# Editing a minibinder against a bacterial DUF1330 protein

The target is a bacterial DUF1330 domain-containing protein.

Target sequence: MPKAYWIARVDVRDPERYKDYVSTAKPAFERFGANFIARGGKADAVEGPGRARNVIIEFETMQHALDCYNSPEYQAAAAIRQTVADGEIVIVEGI

Starting binder sequence: SIVIIITINNKKNIYKIKVKYFDENGYLKLKKKVEEEGSNLKKEGAKIAEKRAKKILKEVGLDLKDYKATVTVIYIPIKDNEYMIFIIYLD

Folding the sequences together gives this model.
């Protein structure tokens, strides 16, 4: 089965409370085998406005990524993130 | 599954409700968002949120009575904001 990629683009408004999101989300990411391959590193938005923080997470399958996002643990973390950050998440199937 | 996220800002007297519906395979199929002003949200926020969530679910053809619910409550004090967040996970 193809791997899947969780791609997030985020502008963080409150870095201290964003840490609460990170710690709350960690059990969900660990449970579903999240492999962070890009995590807030240097980025060049070569077309369009972009966002400051860019994250790419590899999962073994599309279902693992979907289960992670849909989990009660991650949804609680997402609620925190949404008070302190703006952005987009897309989950895509690899080749 | 259905996830309802209710965010109450006690300092600004605003609440937000997000409803997400995931199909049996976990794909997000429905997203609805409402932001409204309220009064006395620190005291009445939970009651207001429950009423509004039921109304939103009814609008999309769902009823809370048909599901097992898990509720998580999170309190976040941020400068110039005070958030009470209810995450209702319906399975």
């Amino acid at each position: 089965m193809p791997k899947a990629y969780w791609i997030a683009r985020v502008d963080v408004r409150d870095p201290e409370r964003y840490k609460d999101y990170v710690s709350t989300a960690k059990p969900a990411f660990e449970r579903f085998g999240a492999n962070f391959i890009a995590r807030g590193g240097k980025a060049d938005a070569v077309e369009g406005p972009g966002r400051a923080r860019n994250v790419i997470i590899e999962f073994e399958t599309m279902q693992h990524a979907l289960d992670c996002y849909n989990s009660p643990e991650y949804q609680a973390a997402a609620a925190i993130r949404q008070t302190v950050a703006d952005g987009e998440i897309v989950i895509v199937e690899g080749i | 599954s259905i996830v309802i996220i209710i965010t109450i800002n006690n300092k600004k007297n605003i609440y937000k409700i997000k409803v997400k519906y995931f199909d049996e395979n976990g794909y997000l199929k429905l997203k609805k968002k409402v932001e409204e002003e309220g009064s006395n949200l620190k005291k009445e926020g939970a009651k207001i949120a429950e009423k509004r969530a039921k109304k939103i679910l009814k609008e999309v053809g769902l009823d809370l009575k048909d599901y097992k619910a898990t509720v998580t409550v999170i309190y976040i004090p941020i400068k110039d904001n005070e958030y009470m967040i209810f995450i209702i996970y319906l399975d």

None of these binders has been made or tested; all structures and binding effects are predictions.

## The binder's strands and adjoining loops

What happens when the starting binder takes V3L, K18S, F22I and I78E together?

Predicted affinity falls sharply, and the binder has no reliable placement on the target. Before these strand edits, binder V3 touches target Q75, K18 hydrogen-bonds to target Q82, F22 rests against target Y69 and N70, and I78 meets target R17. Serine may be too short to replace lysine's bond, but no single edit can be blamed.

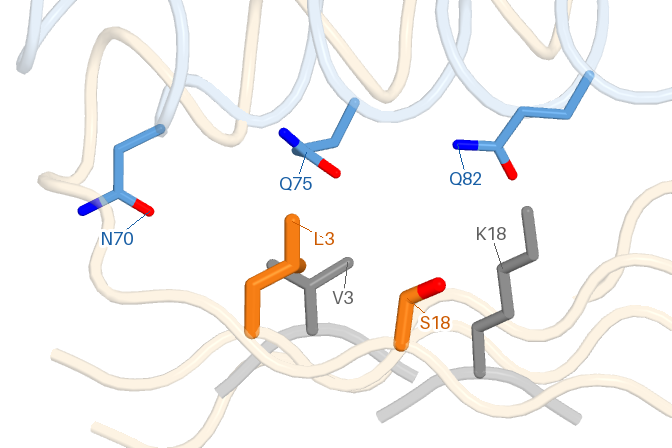
K18S and V3L overlaid on the earlier pose, with old side chains gray, new ones orange, and target N70, Q75 and Q82 blue. Throughout, dashed lines are the polar contacts of just the one model drawn; a bond that most other predictions lack is treated as absent in the text.

How does the binder respond to K33R and E37K on its third strand?

Predicted affinity drops steeply. Neither original residue has a steady target contact, so contacts do not explain why the variant lacks a dependable pose.

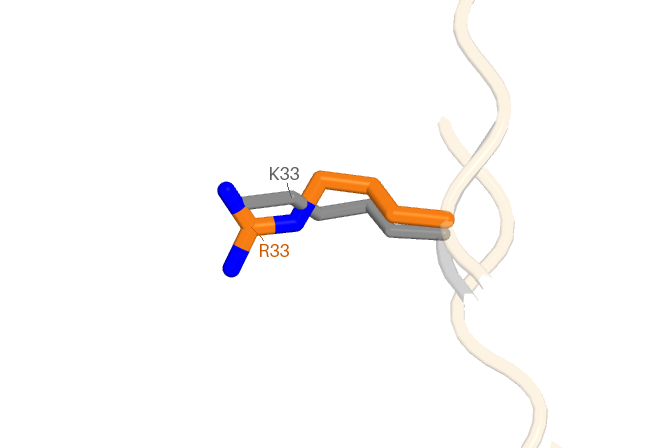
K33R overlaid on the earlier pose, with no target residue near enough to draw.

What comes of pairing Y27R in a loop with I76V on the fourth strand?

There is a large fall in predicted affinity, and docking becomes uncertain. Binder Y27 originally lies against target M62 and L66, and I76 against target R17 and I80. Arginine may suit the first, nonpolar patch poorly, while valine offers less surface to the second.

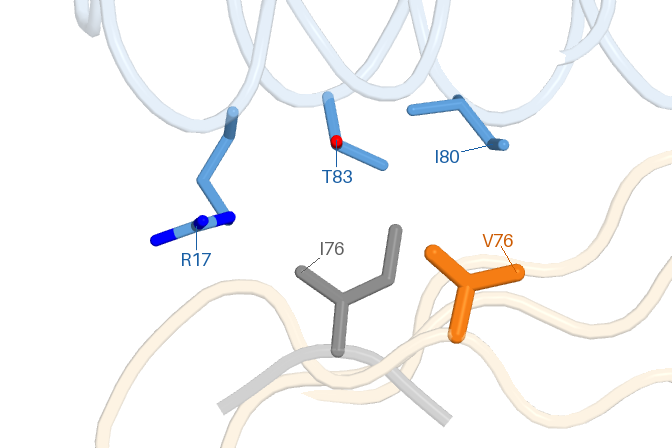
I76V overlaid on the earlier pose beside target R17, I80 and T83.

What do I76Y and I78Y, both on the fourth strand, do?

Predicted affinity rises, and this variant becomes the running best. Binder Y76 keeps the contacts with target R17 and I80 and adds a hydrogen bond to target D20, which isoleucine's side chain cannot make. Binder Y78 retains target R17 and also reaches D14 and V84. The larger rings plausibly help by covering more of the target.

Elsewhere, binder K79 gains a salt bridge to target D14, and I87 meets target Q75. Binder I85 leaves target A79, K20 loses its hydrogen bond to target Q75, and Y89 loses its bond to the side chain of target N70.

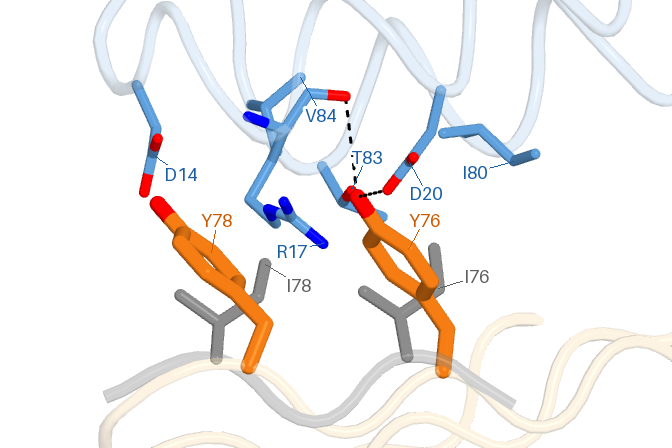
I76Y and I78Y with target D14, R17, D20, I80, T83 and V84.

With those tyrosines carried forward, what follows from V3A and Y76R?

Predicted affinity falls a long way, leaving no trustworthy pose. Alanine shortens the first-strand side chain that touches target Q75. Arginine at binder position 76 could in principle pair with target D20, but it would also bring positive charge near target R17.

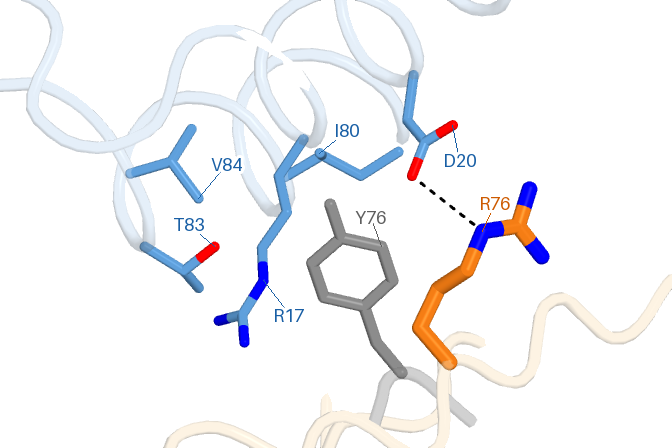
Y76R with target R17, D20, I80, T83 and V84.

How do K18T, Y76F, K79R and Y89I fare together?

They bring a steep fall in predicted affinity and an unresolved placement. In the running best, binder K18, Y76 and Y89 hydrogen-bond to target Q82, D20 and the N70 backbone respectively, while loop residue K79 pairs with target D14. Both tyrosine edits remove a hydroxyl, so lost polar bonds may contribute.

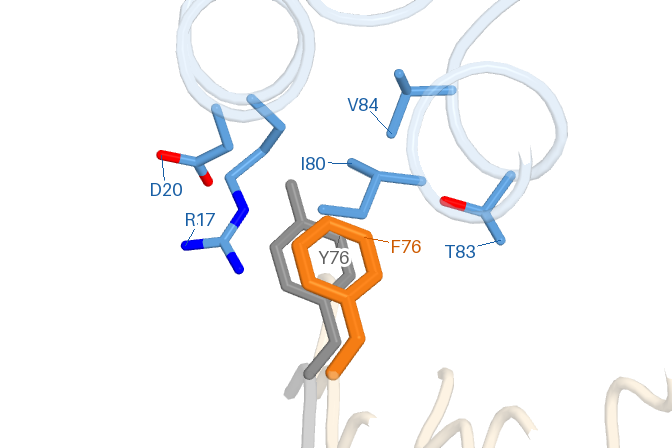
Y76F with target R17, D20, I80, T83 and V84.

What if the second strand receives K20W and F22Q?

Predicted affinity falls heavily, with no clear bound arrangement. Tryptophan replaces a flexible lysine that hydrogen-bonds to target Y69, and glutamine replaces the ring lying against target Y69 and N70. Either substitution could upset the fit along this strand.

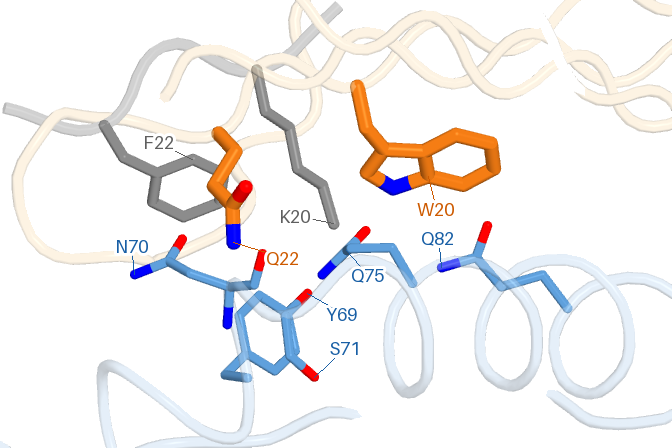
K20W and F22Q overlaid on the earlier pose near target Y69, N70, S71, Q75 and Q82.

## The sheet face and the target's helices

What is the effect of V3Y and T7V on the first strand, together with I74F and Y76I on the fourth?

Predicted affinity rises, and all four edits enter the running best. The binder shifts on the target. Where V3 touched target Q75, Y3 lies against target P72 and E73 and hydrogen-bonds to E73. Binder V7 grazes target A79, whereas T7 had no steady partner. Binder F74 keeps target I80 and adds D20, while I76 keeps target R17 but trades D20 and I80 for V84.

Binder I5 moves from target A79 to Q75 and A76, K20 switches its hydrogen bond from target Y69 to Q75, and K18 loses its bond to target Q82. The new rings may offer broad surfaces that suit the shifted pose, though the credit cannot be divided among the edits.

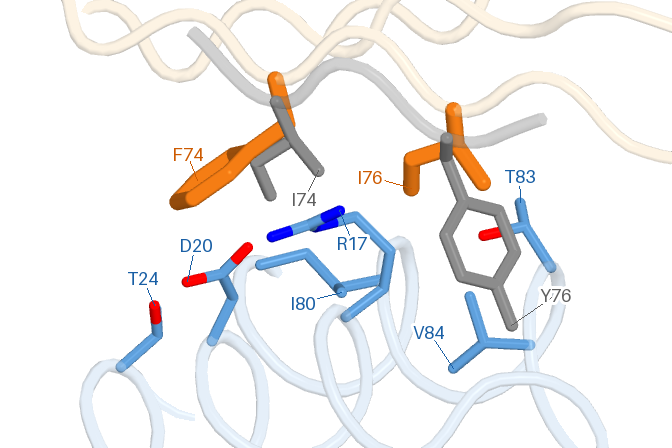
Y76I and I74F, with the old binder overlaid on the new pose, beside target R17, D20, T24, I80, T83 and V84.

From this design, where do Y3W, Y78D, I85Y and I87F lead?

Predicted affinity falls sharply, and no convincing pose remains. In the running best, fifth-strand I85 sits against target A79 and I80, and I87 against target A76. Alanines let a helix approach closely, so larger rings may crowd this spot. The trial also removes the Y3 side chain bonded to target E73 and the Y78 ring that now meets target R13.

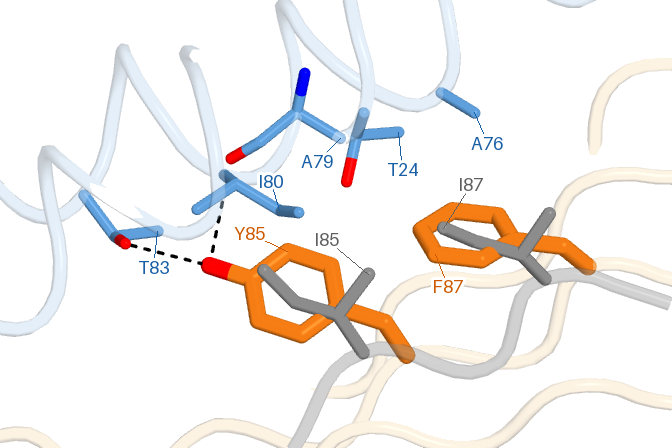
I85Y and I87F with target T24, A76, A79, I80 and T83.

What do I5L on the first strand and Y75Q on the fourth change?

Predicted affinity falls, though less severely than in the previous trial. Binder L5 touches target Q75 and A76 just as I5 does, and binder position 75 only brushes target R17 with either side chain. These unchanged contacts do not explain the loss.

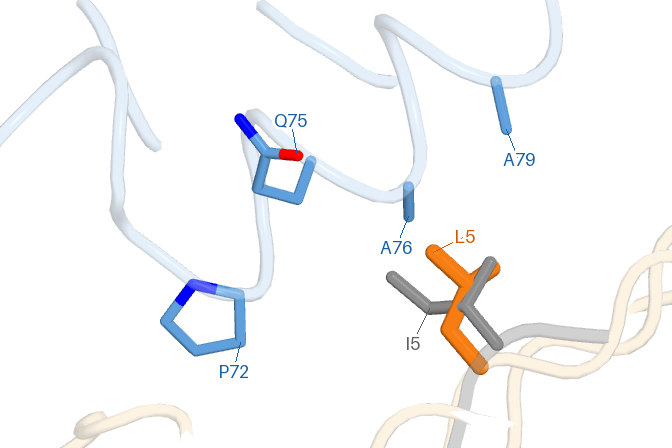
I5L with target P72, Q75, A76 and A79.

How does I5V fare alongside F74H?

The fall in predicted affinity is large, and the binder's placement becomes doubtful. Valine trims the side chain facing target Q75 and A76. Histidine is smaller and more polar than phenylalanine, and may cover target I80 less well despite having target D20 nearby as a possible partner.

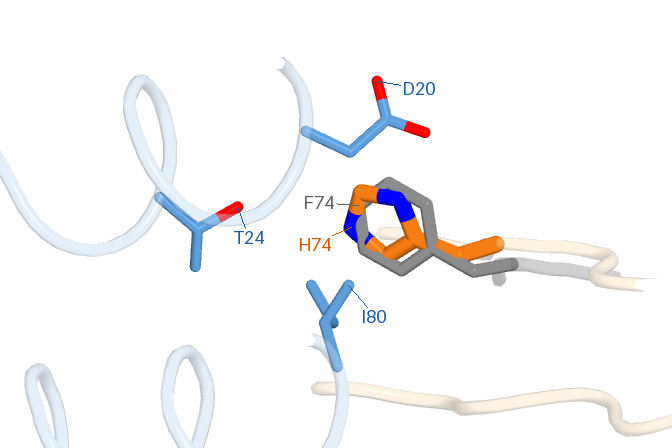
F74H with target D20, T24 and I80.

And what of I5T and F74W at the same positions?

Predicted affinity again falls far, without a settled pose. Threonine puts a hydroxyl where isoleucine meets target Q75 and A76, while tryptophan may be too bulky beside target D20 and I80. Because both positions change, neither explanation is established.

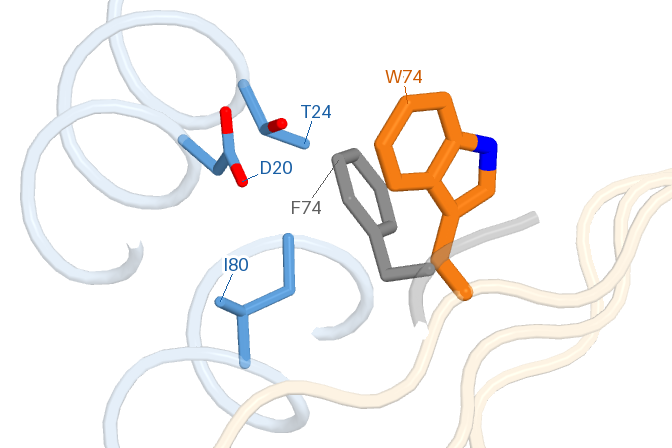
F74W overlaid on the earlier pose beside target D20, T24 and I80.

What results from F22M on the second strand and Y83G on the fifth?

A steep fall in predicted affinity follows, with no reliable docking. Since the pose shifted, binder F22 lies against target P72 and Q75, while Y83 still touches target T83. Both rings disappear here, and glycine may also loosen its strand.

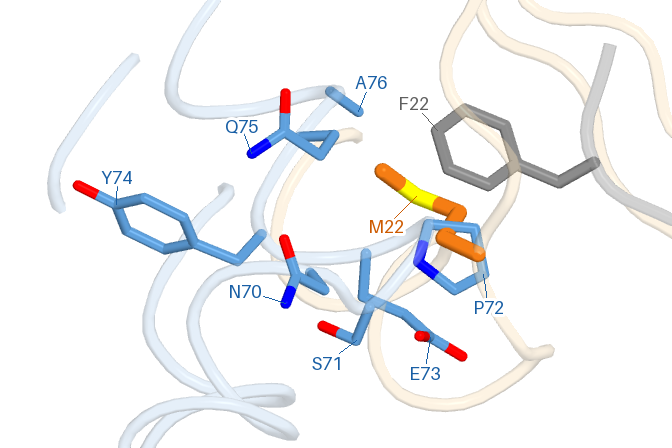
F22M overlaid on the earlier pose beside target residues N70 through A76.

How does the running best take Y3L with F22Q?

Its predicted affinity falls greatly, and the pose is left in doubt. Binder Y3 and F22 both contact target P72, with Y3 also bonding to target E73 and F22 reaching target Q75. Aromatic rings often sit well against proline, so losing both may be costly in this arrangement.

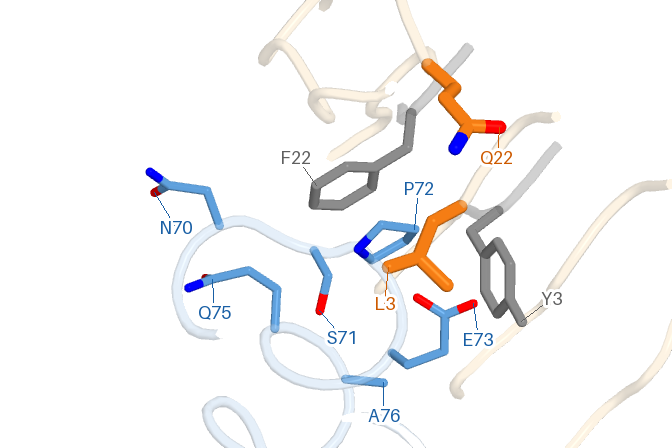
Y3L and F22Q overlaid on the earlier pose near target P72, E73 and Q75.

What about F22R combined with I85W?

Predicted affinity drops sharply here too, leaving the placement uncertain. Arginine puts a flexible, charged chain where a ring meets target P72 and Q75. Tryptophan may overfill the space that isoleucine occupies against target A79 and I80.

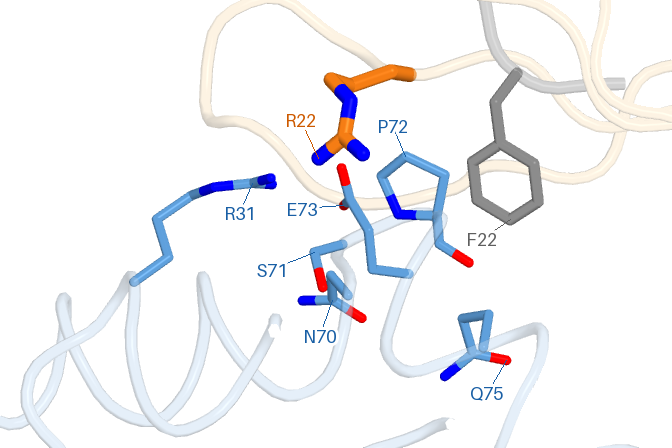
F22R overlaid on the earlier pose near target R31, N70, S71, P72, E73 and Q75.

## The rim of the interface and its surroundings

What happens with G26D in a loop and F74I on the fourth strand?

Predicted affinity falls steeply, and no dependable pose emerges. Binder G26 skims target N70 and P72, where aspartate would add bulk and charge. F74I removes the ring against target D20 and I80, but earlier designs dock with isoleucine there, so any cost of that edit probably depends on its surroundings.

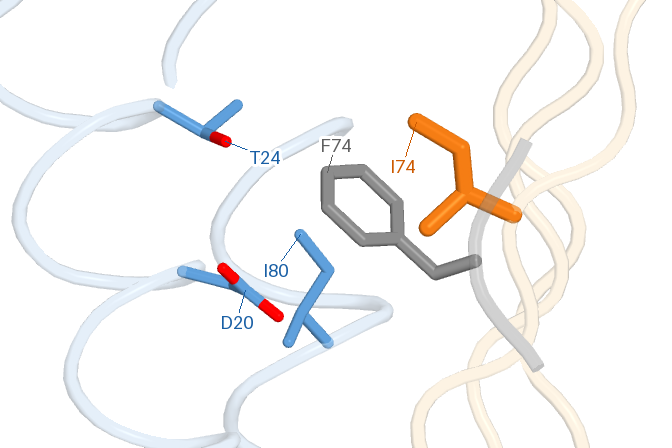
F74I overlaid on the earlier pose beside target D20, T24 and I80.

What do L30A on the third strand and P77K on the fourth bring?

Predicted affinity rises, and both edits join the running best. Neither position has a steady target contact before or after, so contacts do not account for the gain. One possibility is that replacing proline, which lacks a backbone amide hydrogen, steadies the strand carrying binder F74, I76 and Y78.

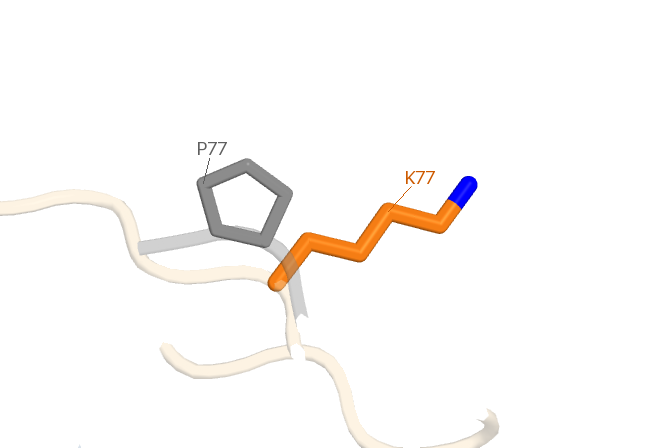
P77K, with no target residue near enough to draw.

How does that design respond to K12G in a loop and M84E on the fifth strand?

Predicted affinity falls by a wide margin. Neither the old nor the new residues steadily touch the target. An effect on the binder's own fold is possible, since glycine adds flexibility and glutamate replaces a nonpolar side chain with a charged one.

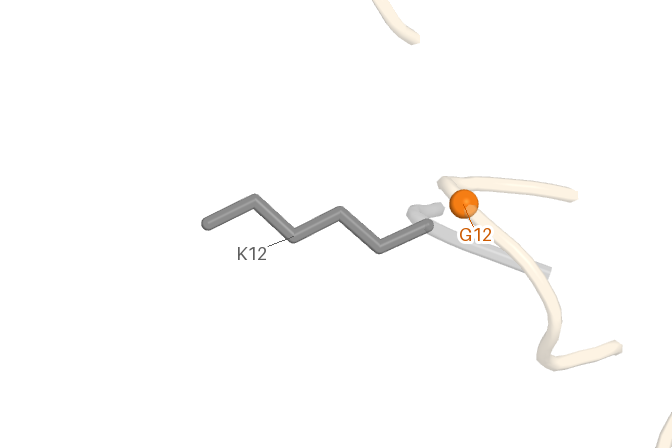
K12G, with no target residue near enough to draw.

## The interface as a whole

The overall best is the design from the L30A and P77K trial. It has a confidently modelled interface and a predicted affinity far above that of the start, from which it differs by V3Y, T7V, L30A, I74F, P77K and I78Y.

Final binder sequence: SIYIIIVINNKKNIYKIKVKYFDENGYLKAKKKVEEEGSNLKKEGAKIAEKRAKKILKEVGLDLKDYKATVTVFYIKYKDNEYMIFIIYLD

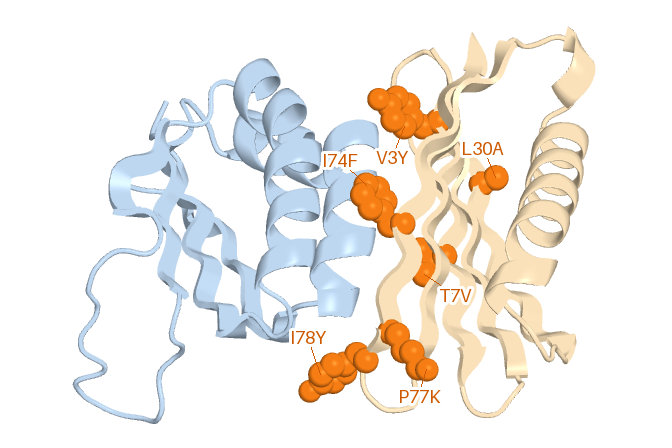
The whole final complex, with the target pale blue, the binder pale orange, and side chains that differ from the start as orange spheres.

The predictions favor a sheet with compact nonpolar side chains at its center: binder I5 against target Q75 and A76, I87 against target A76, and I85 against target A79 and I80. Around these they favor aromatic rings. Binder Y3 and F22 share target P72, F74 covers target D20 and I80, Y78 meets target R13, and Y83 meets target T83. Binder K20 supplies a hydrogen bond to target Q75, and I76 rests against target R17 and V84, although tyrosine also serves at position 76 in the earlier pose.

The predictions argue against bulky rings at binder positions 85 and 87, against replacing I5 or F22, and against exchanging Y3 or F74 once they are in place. They also suggest caution with glycine or charge changes away from the interface. Every trial combines edits, so these preferences are firmer for the combinations than for any single residue.